# A nanobody against a MarR-family regulator, swap by swap

The surface in question spans part of a helix, two strands and the neighboring loops of a MarR-family DNA-binding transcriptional regulator from Actinomycetes. It is rich in arginine, with acidic and hydrophobic side chains in between.

Target sequence: MSRPEHPRHLLDREIHSPVRLSIMALLVTAEQVEFRRVRDTVEVSDSALSKHISTLESVGYVEVRKGNVDGRPRTWLSATPLGRSAYESHLAALDAIIGRP

Starting nanobody: QVQLVESGGGLVQAGGSLRLSCAASRSISIFDEMGWYRQAPGKQRELVADIENNGNTNYADSVKGRFTIARDNAKNTAYLQMNSLKPEDTAVYYCNAYEGYDPENSLWGQGTQVTVSS

Folding the sequences together gives this model.
């Protein structure tokens, strides 16, 4: 811990994307959010959202749960405990870069 | 408290058309998704069509090309235009709506009967 490193080295590569940062910011506010609610909030297409979610799922930050409501398939998205921790660490790194405590 | 009321059902001969209406007691702009379901005697309720607030639509395969769903936020009403009706379209048709795509924030109408005679 005595080794000085620039705080940019602490940024999370998978969260450091305008869209994926926005996805994580939304998902940490609730236990789960439906896929189309996330899509509409972050203003991307279905296919773009699916790709971003696959990236976040592959690193263990987001969990995907399939369900059914009145015969309609639903996809529920949640931030994992790892993802919540990674998001908070990413925000801290951003704060350090811009000089905020 | 929002209520949904269906209308426009009735008896029609095969090949005919009906337009169902689903009127809300207040603004439908709060609903991210509205839809029509149907239930025939002895069968499970099935999704017929849905429309998202952004205009995206989805249809059951059995009605594609024959049915059209629309919403008119100014009139607080959703519509189901049913063309080329078949006896197998006979059912009670229910309007429903969701806020946030969440079943806990959903509303259902009481249904309207559609009967298609051969």
């Amino acid at each position: 811990m005595s080794r000085p490193e620039h705080p940019r080295h602490l940024l999370d590569r998978e969260i450091h994307s305008p869209v994926r940062l926005s996805i994580m910011a939304l998902l940490v506010t609730a236990e789960q959010v439906e896929f189309r609610r996330v899509r509409d909030t972050v203003e991307v297409s279905d296919s773009a959202l699916s790709k971003h979610i696959s990236t976040l799922e592959s690193v263990g930050y987001v969990e995907v749960r399939k369900g059914n409501v009145d015969g309609r398939p639903r996809t529920w998205l949640s931030a994992t405990p790892l993802g919540r921790s990674a998001y908070e660490s990413h925000l801290a790194a951003l704060d350090a870069i811009i000089g905020r405590p | 408290q929002v209520q949904l009321v269906e209308s426009g059902g009735g008896l029609v001969q095969a090949g005919g058309s009906l337009r169902l209406s689903c009127a809300a007691s207040r603004s439908i702009s709060i609903f991210d998704e509205m839809g029509w379901y149907r239930q025939a005697p002895g069968k499970q309720r099935e999704l017929v069509a849905d429309i998202e607030n952004n205009g995206n639509t989805n249809y059951a395969d059995s009605v594609k090309g024959r049915f059209t769903i629309a919403r008119d936020n100014a009139k607080n009403t959703a519509y189901l235009q049913m063309n080329s009706l078949k006896p197998e379209d006979t059912a009670v048709y229910y309007c429903n709506a969701y806020e946030g795509y969440d079943p806990e924030n959903s509303l259902w109408g009481q249904g309207t009967q559609v009967t298609v005679s051969s």

All structures here are modeled, and every binding verdict is a prediction drawn from them, not a measurement. Residues are numbered sequentially along each chain, without an antibody scheme. Swaps are always in the binder, and each variant is compared with the parent, the best design so far. The first parent has no reliable pose on the target.

## N54Q + G100L

Is N54Q + G100L a better binder, a worse one, or equivalent?

Result: Predicted to be worse. The swaps lengthen an amide in CDR2 and add hydrophobic bulk in CDR3. Neither design docks convincingly, so contacts cannot explain the drop.

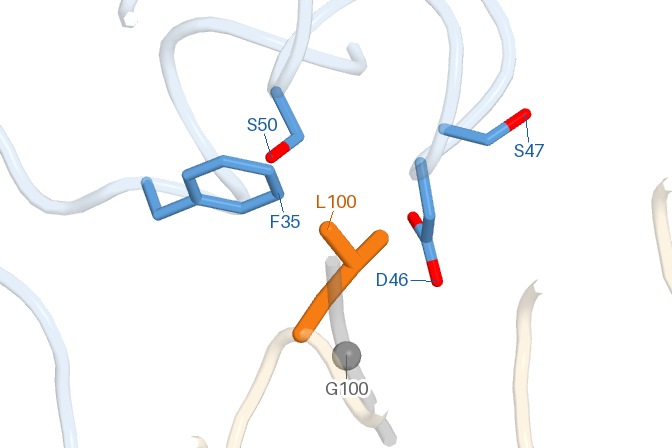
G100L near target Phe35, Asp46, Ser47 and Ser50, with the old binder laid onto the new pose; in close-ups, old side chains are gray, new ones orange and target residues blue. These views use one predicted model apiece and draw its polar contacts as dashes; some don't hold up in repeat predictions, and the text doesn't count them.

## N96D

What's the binding verdict on N96D?

Result: Unfavorable, with weaker binding predicted. This adds a negative charge at the base of CDR3, but the pose remains too uncertain to show why it loses. The starting design stays the parent.

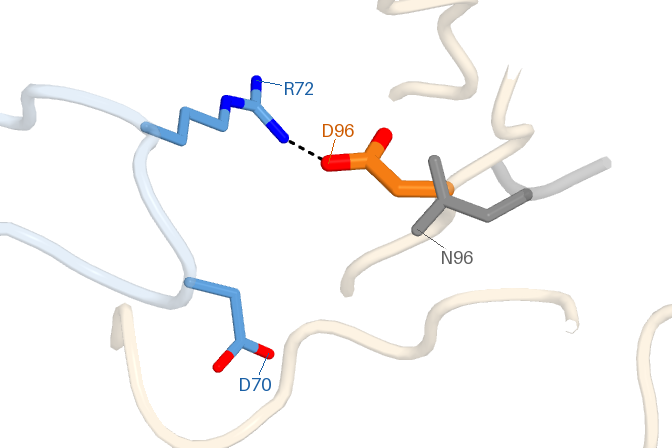
N96D with target Asp70 and Arg72.

## I30S + G100N

Would I30S + G100N hurt how the binder sticks?

Result: No, it is predicted to help, and this becomes the parent. A credible pose emerges, with Asn100 in CDR3 grazing target Arg37 and Ser30 in CDR1 making no lasting contact. Such slim contacts do not explain the gain, and neither swap can claim it alone.

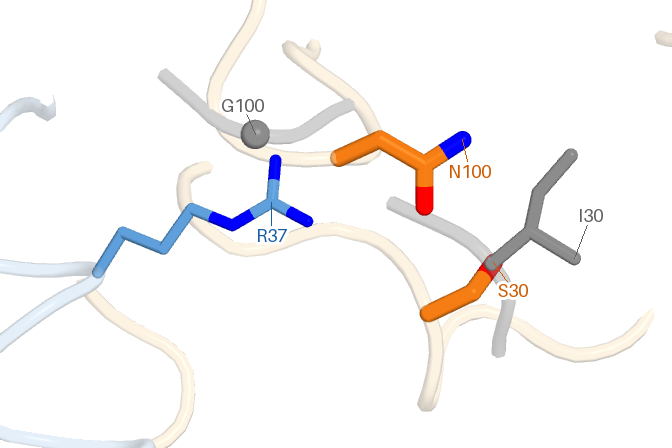
I30S + G100N with target Arg37.

## Y98E

Does Y98E affect binding?

Result: It seems to: predicted binding improves, and the swap is kept. Tyr98 in CDR3 lies against target Val69 and Arg72 and hydrogen-bonds to Asp70. Glu98 trades all that for a salt bridge with Arg74, and this charge pairing plausibly drives the gain.

The wider interface shifts too. Binder Tyr101 now meets target Glu34 and hydrogen-bonds to Arg39. Binder Glu33 gives up its packing on Arg72 and its bridge to Arg74, while binder Asp32 loses its bridge to Arg36 and ends up near the like-charged Asp40.

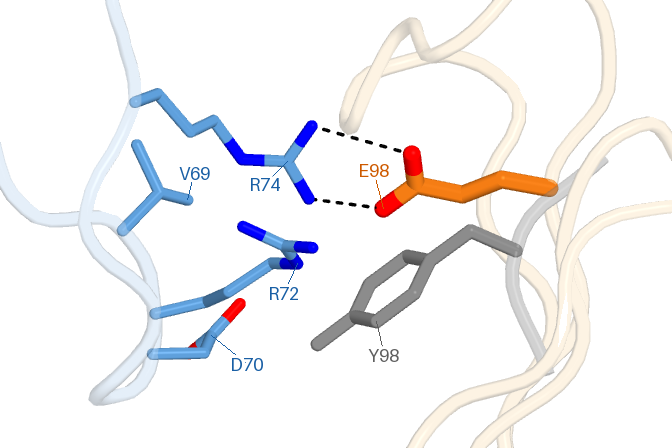
Y98E with target Val69, Asp70, Arg72 and Arg74.

## E33M + N58Y

How does E33M + N58Y compare: better, worse or equivalent?

Result: A better binder by prediction, and the new parent. In CDR1, Glu33's salt bridges to target Arg36 and Arg72 give way to Met33 resting on Arg36. In CDR2, Asn58 only brushes Arg72, whereas Tyr58 lies against Arg72 and Pro73, both good partners for an aromatic ring. Binder Leu47 gains a backbone-to-backbone hydrogen bond with target Asp70, which binder Trp108 leaves. This variant cannot divide the credit between the swaps.

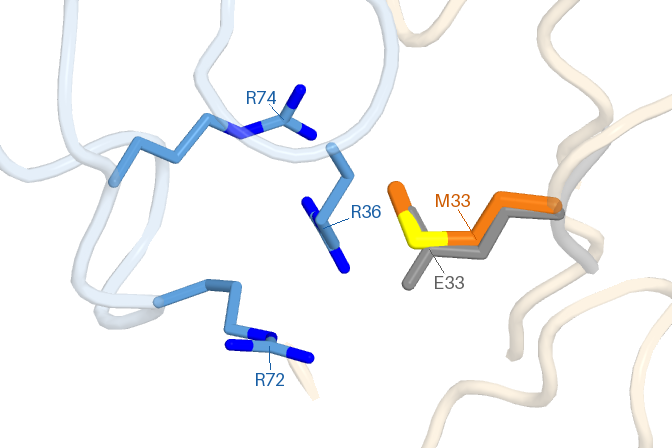
E33M with target Arg36, Arg72 and Arg74.

## E52R

What's the verdict on E52R?

Result: Strongly unfavorable, with much weaker binding predicted. Glu52 in CDR2 forms salt bridges with target Arg36 and Arg39. With arginine there, no reliable pose remains, probably because attraction has turned into repulsion.

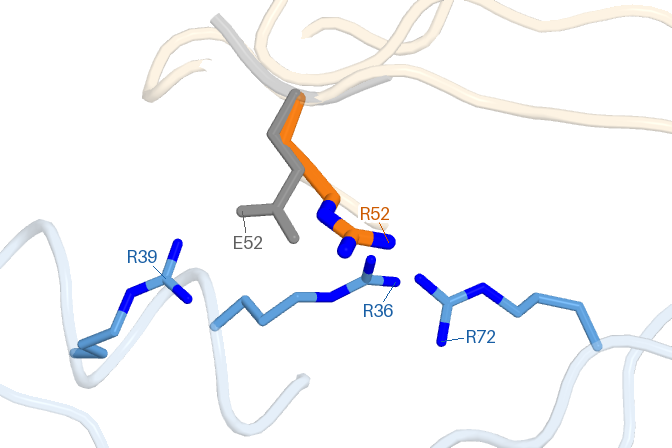
E52R laid onto the parent's pose, with target Arg36, Arg39 and Arg72.

## D50E

Would D50E weaken the binder's hold?

Result: No, it likely has no real effect in the model, so Asp50 stays. Either acid at this CDR2 position lies against target Arg72 and pairs with its charge. The longer glutamate also bridges to Arg36, but binder Met33 loses its contact there, and the two changes may cancel.

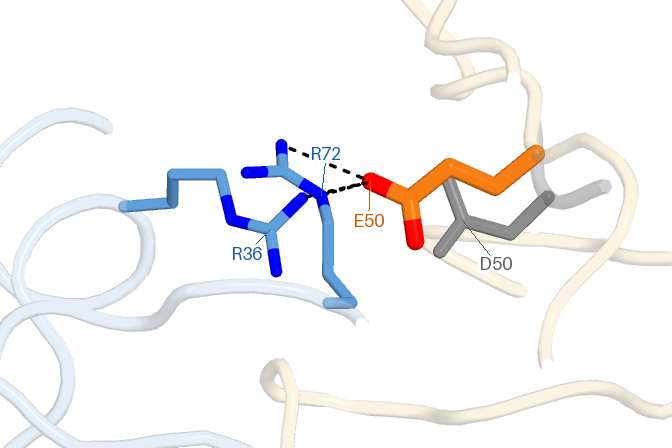
D50E with target Arg36 and Arg72.

## E52K + Y101R

Does E52K + Y101R change how the binder binds?

Result: It seems to: predicted binding weakens sharply, and the pose becomes unreliable. Lys52 removes the acid facing target Arg36 and Arg39. Arg101 replaces a CDR3 tyrosine that rests on Glu34, Arg36 and Arg37 and hydrogen-bonds to Arg39, Asp40 and, through backbone, Arg74. Both swaps put positive charge beside arginines, so either could be responsible.

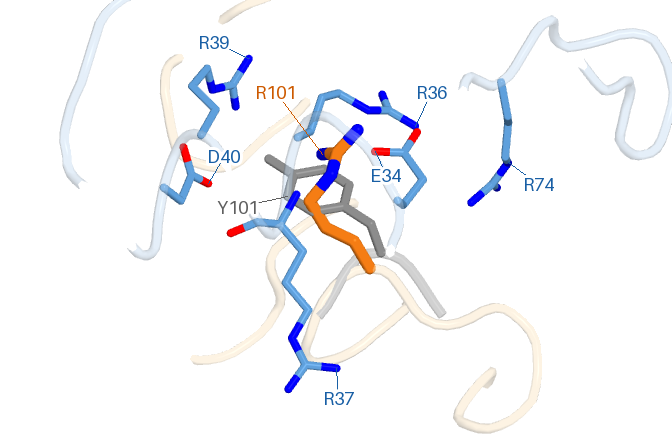
Y101R laid onto the parent's pose, with target Glu34, Arg36, Arg37, Arg39, Asp40 and Arg74.

## S106R

Does S106R make a better, worse or equivalent binder?

Result: Predicted to be better, and carried forward. Ser106 in CDR3 has no stable partner, while the long arginine reaches a salt bridge with target Asp70 in a loop. Positive charge can apparently help on this basic surface when it meets an acid.

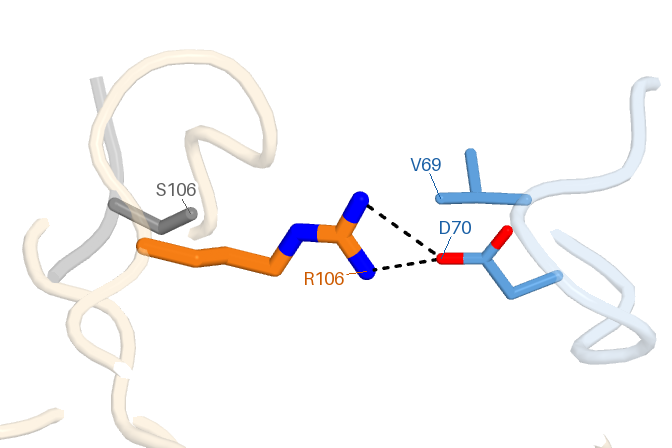
S106R with target Val69 and Asp70.

## D102N

Where does the verdict fall on D102N?

Result: Indifferent, with no real change predicted, so the parent stands. Asp102 in CDR3 only skims target Arg74, and Asn102 has no regular contact. Binder Tyr101 also loses its backbone hydrogen bond to Arg74. Neither that bond nor this charge appears essential.

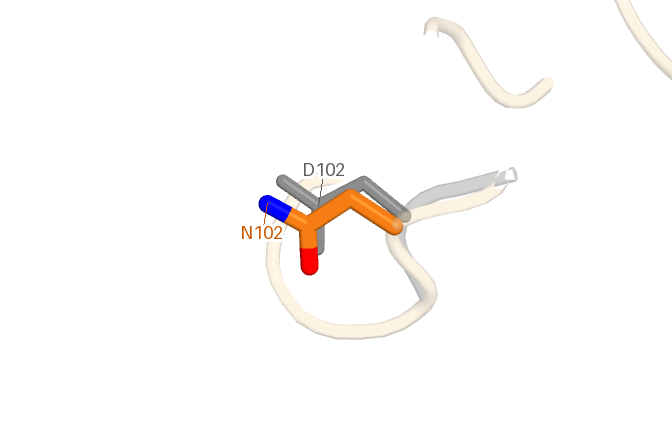
D102N, with no target residue close enough to draw.

## M33T

Would M33T hurt binding?

Result: No, little effect is expected, and Met33 stays. The shorter threonine hardly reaches target Arg36, suggesting that methionine's packing there is worth little. Elsewhere, binder Arg45 gains a salt bridge with target Asp70, while binder Arg106 moves near the like-charged Arg74.

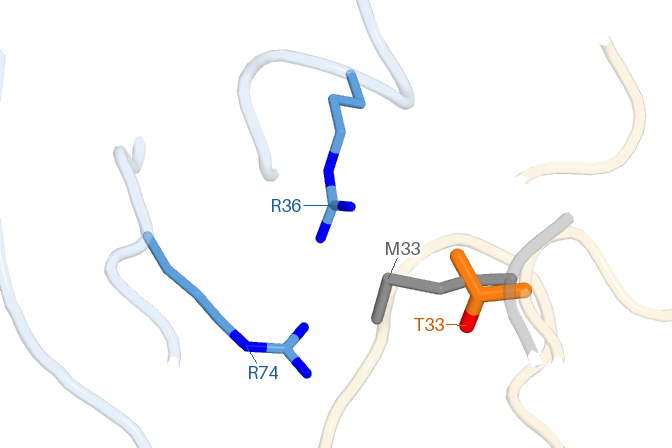
M33T with target Arg36 and Arg74.

## M33T + D102N

Do M33T + D102N together affect binding?

Result: They don't appear to in the prediction, and the parent is unchanged. Thr33 just touches target Arg36, Asn102 skims Arg74 as the aspartate does, and binder Asn100 picks up a hydrogen bond to Arg37. Positions 33 and 102 seem to tolerate these swaps together as well as singly.

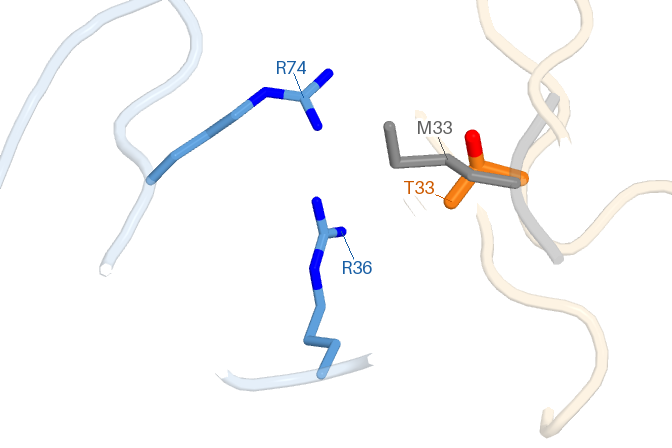
M33T with target Arg36 and Arg74.

## N54L + P103Y

Is N54L + P103Y better, worse or equivalent?

Result: Worse, as modeled. Position 54 in CDR2 stays marginal, its light touch moving from target Arg39 to Asp40. Pro103 in CDR3 nestles against Val69, Arg74 and Trp76, and Tyr103 keeps Val69 and Trp76 but loses Arg74. A new bridge from binder Arg45 to target Asp70 does not compensate. Proline's compact fit and rigidity may matter, though Leu54 could share the blame.

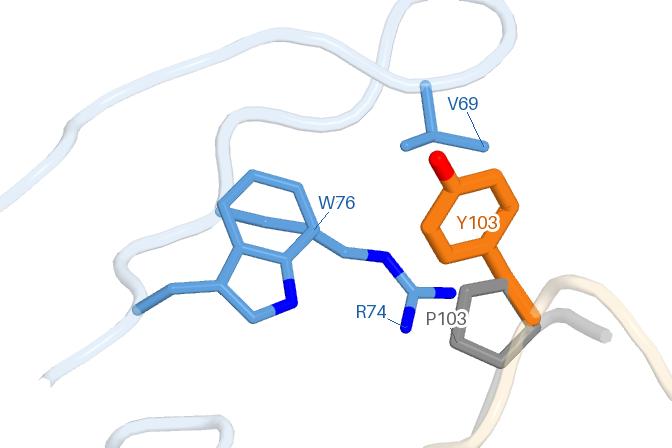
P103Y with target Val69, Arg74 and Trp76.

## Y101D

What's the binding verdict on Y101D?

Result: Very unfavorable, with far weaker binding predicted. Asp101 gains a salt bridge to target Arg36, but sits near the like-charged Glu34. It gives up the ring's packing on Glu34, Arg36 and Arg37, along with the hydrogen bonds to Arg39 and Arg74.

The disturbance spreads. Binder Glu52 loses Arg36 and approaches target Asp40, binder Glu98 bridges to Arg36 but nears Glu34, and binder Leu47 loses its backbone bond to Asp70. Charge pairing seems a poor substitute for this tyrosine's broad fit.

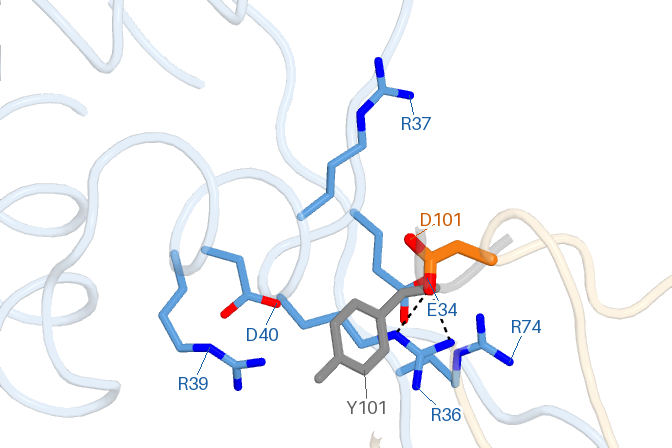
Y101D with target Glu34, Arg36, Arg37, Arg39, Asp40 and Arg74.

## Y58E

Would Y58E hurt how the binder sticks?

Result: Yes, it's predicted to hurt. Glu58 makes only glancing contact with target Arg72 and loses Pro73, while binder Arg106 drifts near Arg74. The ring's packing appears more useful here than an opposite charge, which suggests Tyr58 contributes to the gain from E33M + N58Y.

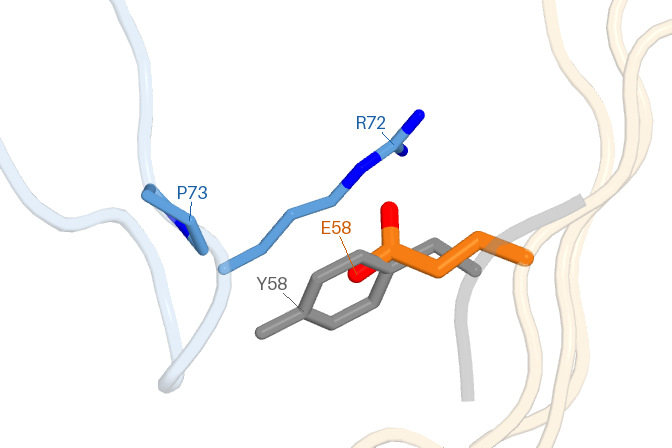
Y58E with target Arg72 and Pro73.

## N56S + E99R

Does N56S + E99R affect binding?

Result: It doesn't appear to in the model, so neither swap is kept. Ser56 in CDR2 loses asparagine's faint contact with target Arg39 and Asp46. Position 99 in CDR3 has no consistent partner with either charge, which may be why the reversal is tolerated. Binder Arg106 nears target Arg74, and binder Tyr101 loses its backbone bond there, at no evident cost.

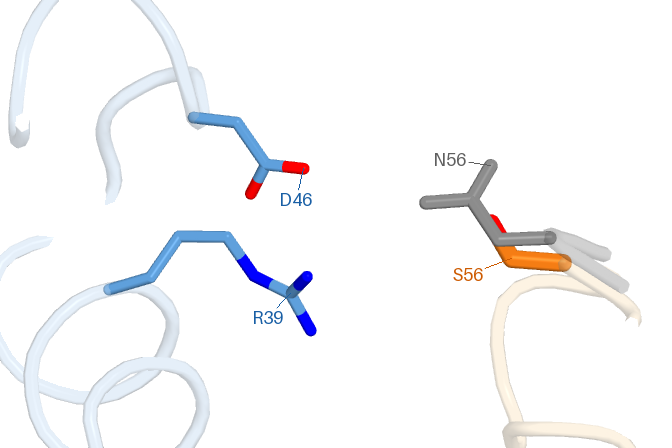
N56S with target Arg39 and Asp46.

## M33E + Y101G

How does M33E + Y101G rate: better, worse or equivalent?

Result: Far worse by prediction, with no trustworthy pose. Gly101 strips away the ring spanning target Glu34, Arg36 and Arg37, and Glu33 replaces the methionine on Arg36. Earlier parents dock with Glu33, and Y101D alone fares very badly, so losing tyrosine is the likelier cause, though it is not isolated here.

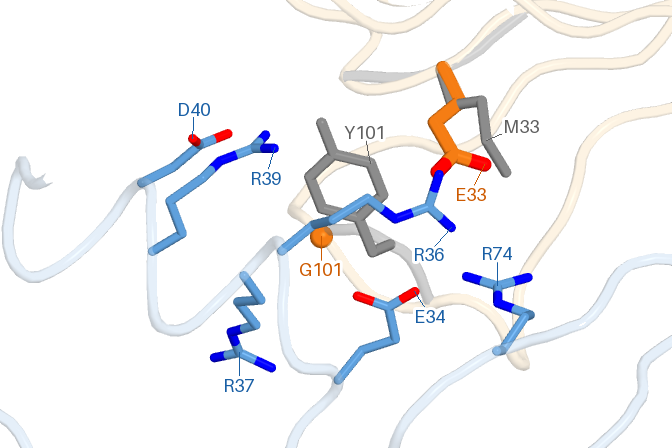
M33E + Y101G laid onto the parent's pose, with target Glu34, Arg36, Arg37, Arg39, Asp40 and Arg74.

## M33E + N100P

What's the verdict on M33E + N100P?

Result: Strongly unfavorable, with much weaker binding predicted and no dependable pose. In the parent, Met33 rests on target Arg36 and Asn100 on Arg37. Proline restricts the backbone and might distort CDR3 right beside Tyr101. Glu33 is present in this large drop as well, however, and cannot be cleared.

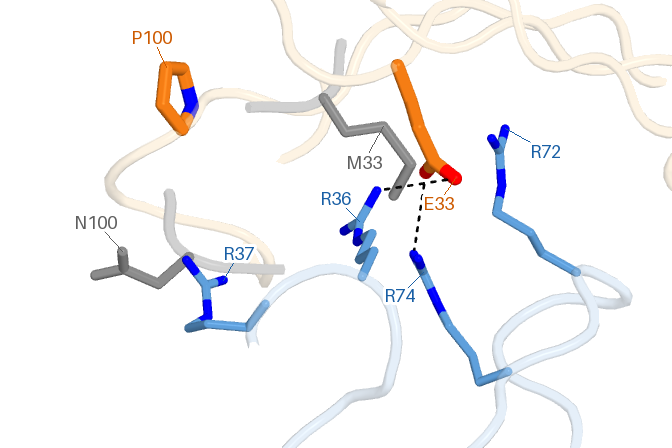
M33E + N100P with target Arg36, Arg37, Arg72 and Arg74.

## N56S

Would N56S alone weaken binding?

Result: No, no real effect is predicted, and the parent stands. Serine again gives up the light contact with target Arg39 and Asp46, which apparently adds little.

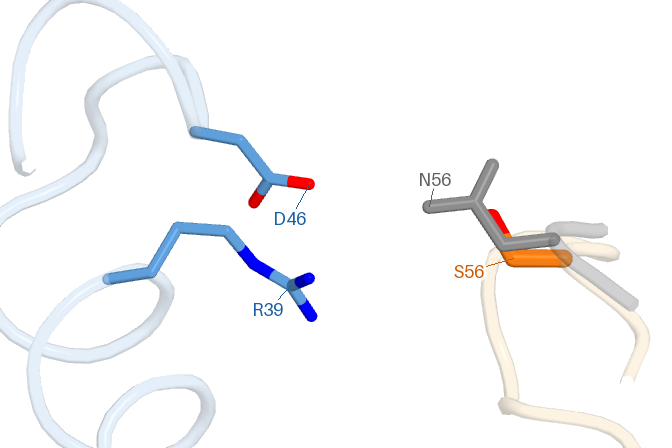
N56S with target Arg39 and Asp46.

## The best design

The best design carries I30S + E33M + N58Y + Y98E + G100N + S106R. It is predicted to bind far better than the start, with moderate confidence in its modeled interface.

Final sequence: QVQLVESGGGLVQAGGSLRLSCAASRSISSFDMMGWYRQAPGKQRELVADIENNGNTYYADSVKGRFTIARDNAKNTAYLQMNSLKPEDTAVYYCNAEENYDPENRLWGQGTQVTVSS

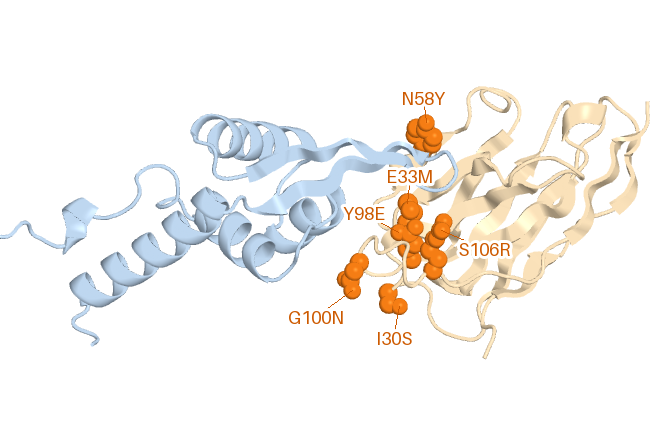
The whole final complex, with the target pale blue, the binder pale orange and side chains that differ from the start as orange spheres.

## What this target wants from a binder

The predictions favor acids that pair directly with the target's arginines: binder Glu52 with Arg36 and Arg39, Glu98 with Arg74, and aspartate or glutamate at 50 with Arg72. The reverse pairing also helps, with binder Arg106 meeting target Asp70. Binder framework residues support that region, with Tyr37 against Asp70 and Leu47 bonded to its backbone.

They also favor rings that cover the surface. Binder Tyr101 spans target Glu34, Arg36 and Arg37 and hydrogen-bonds to Arg39, while binder Tyr58 lies on Arg72 and Pro73. On less direct evidence, binder Pro103 suits Val69, Arg74 and Trp76, and Asn100 suits Arg37. Binder positions 56, 99 and 102 tolerate the swaps tried, and 33 accepts methionine or threonine.

The models argue against positive charge at binder position 52 and against trading either Tyr58 or Tyr101 for an acid, even with arginines nearby. Glycine or arginine at 101, proline at 100 and a return to Glu33 are also suspect, though each is tested only alongside another swap.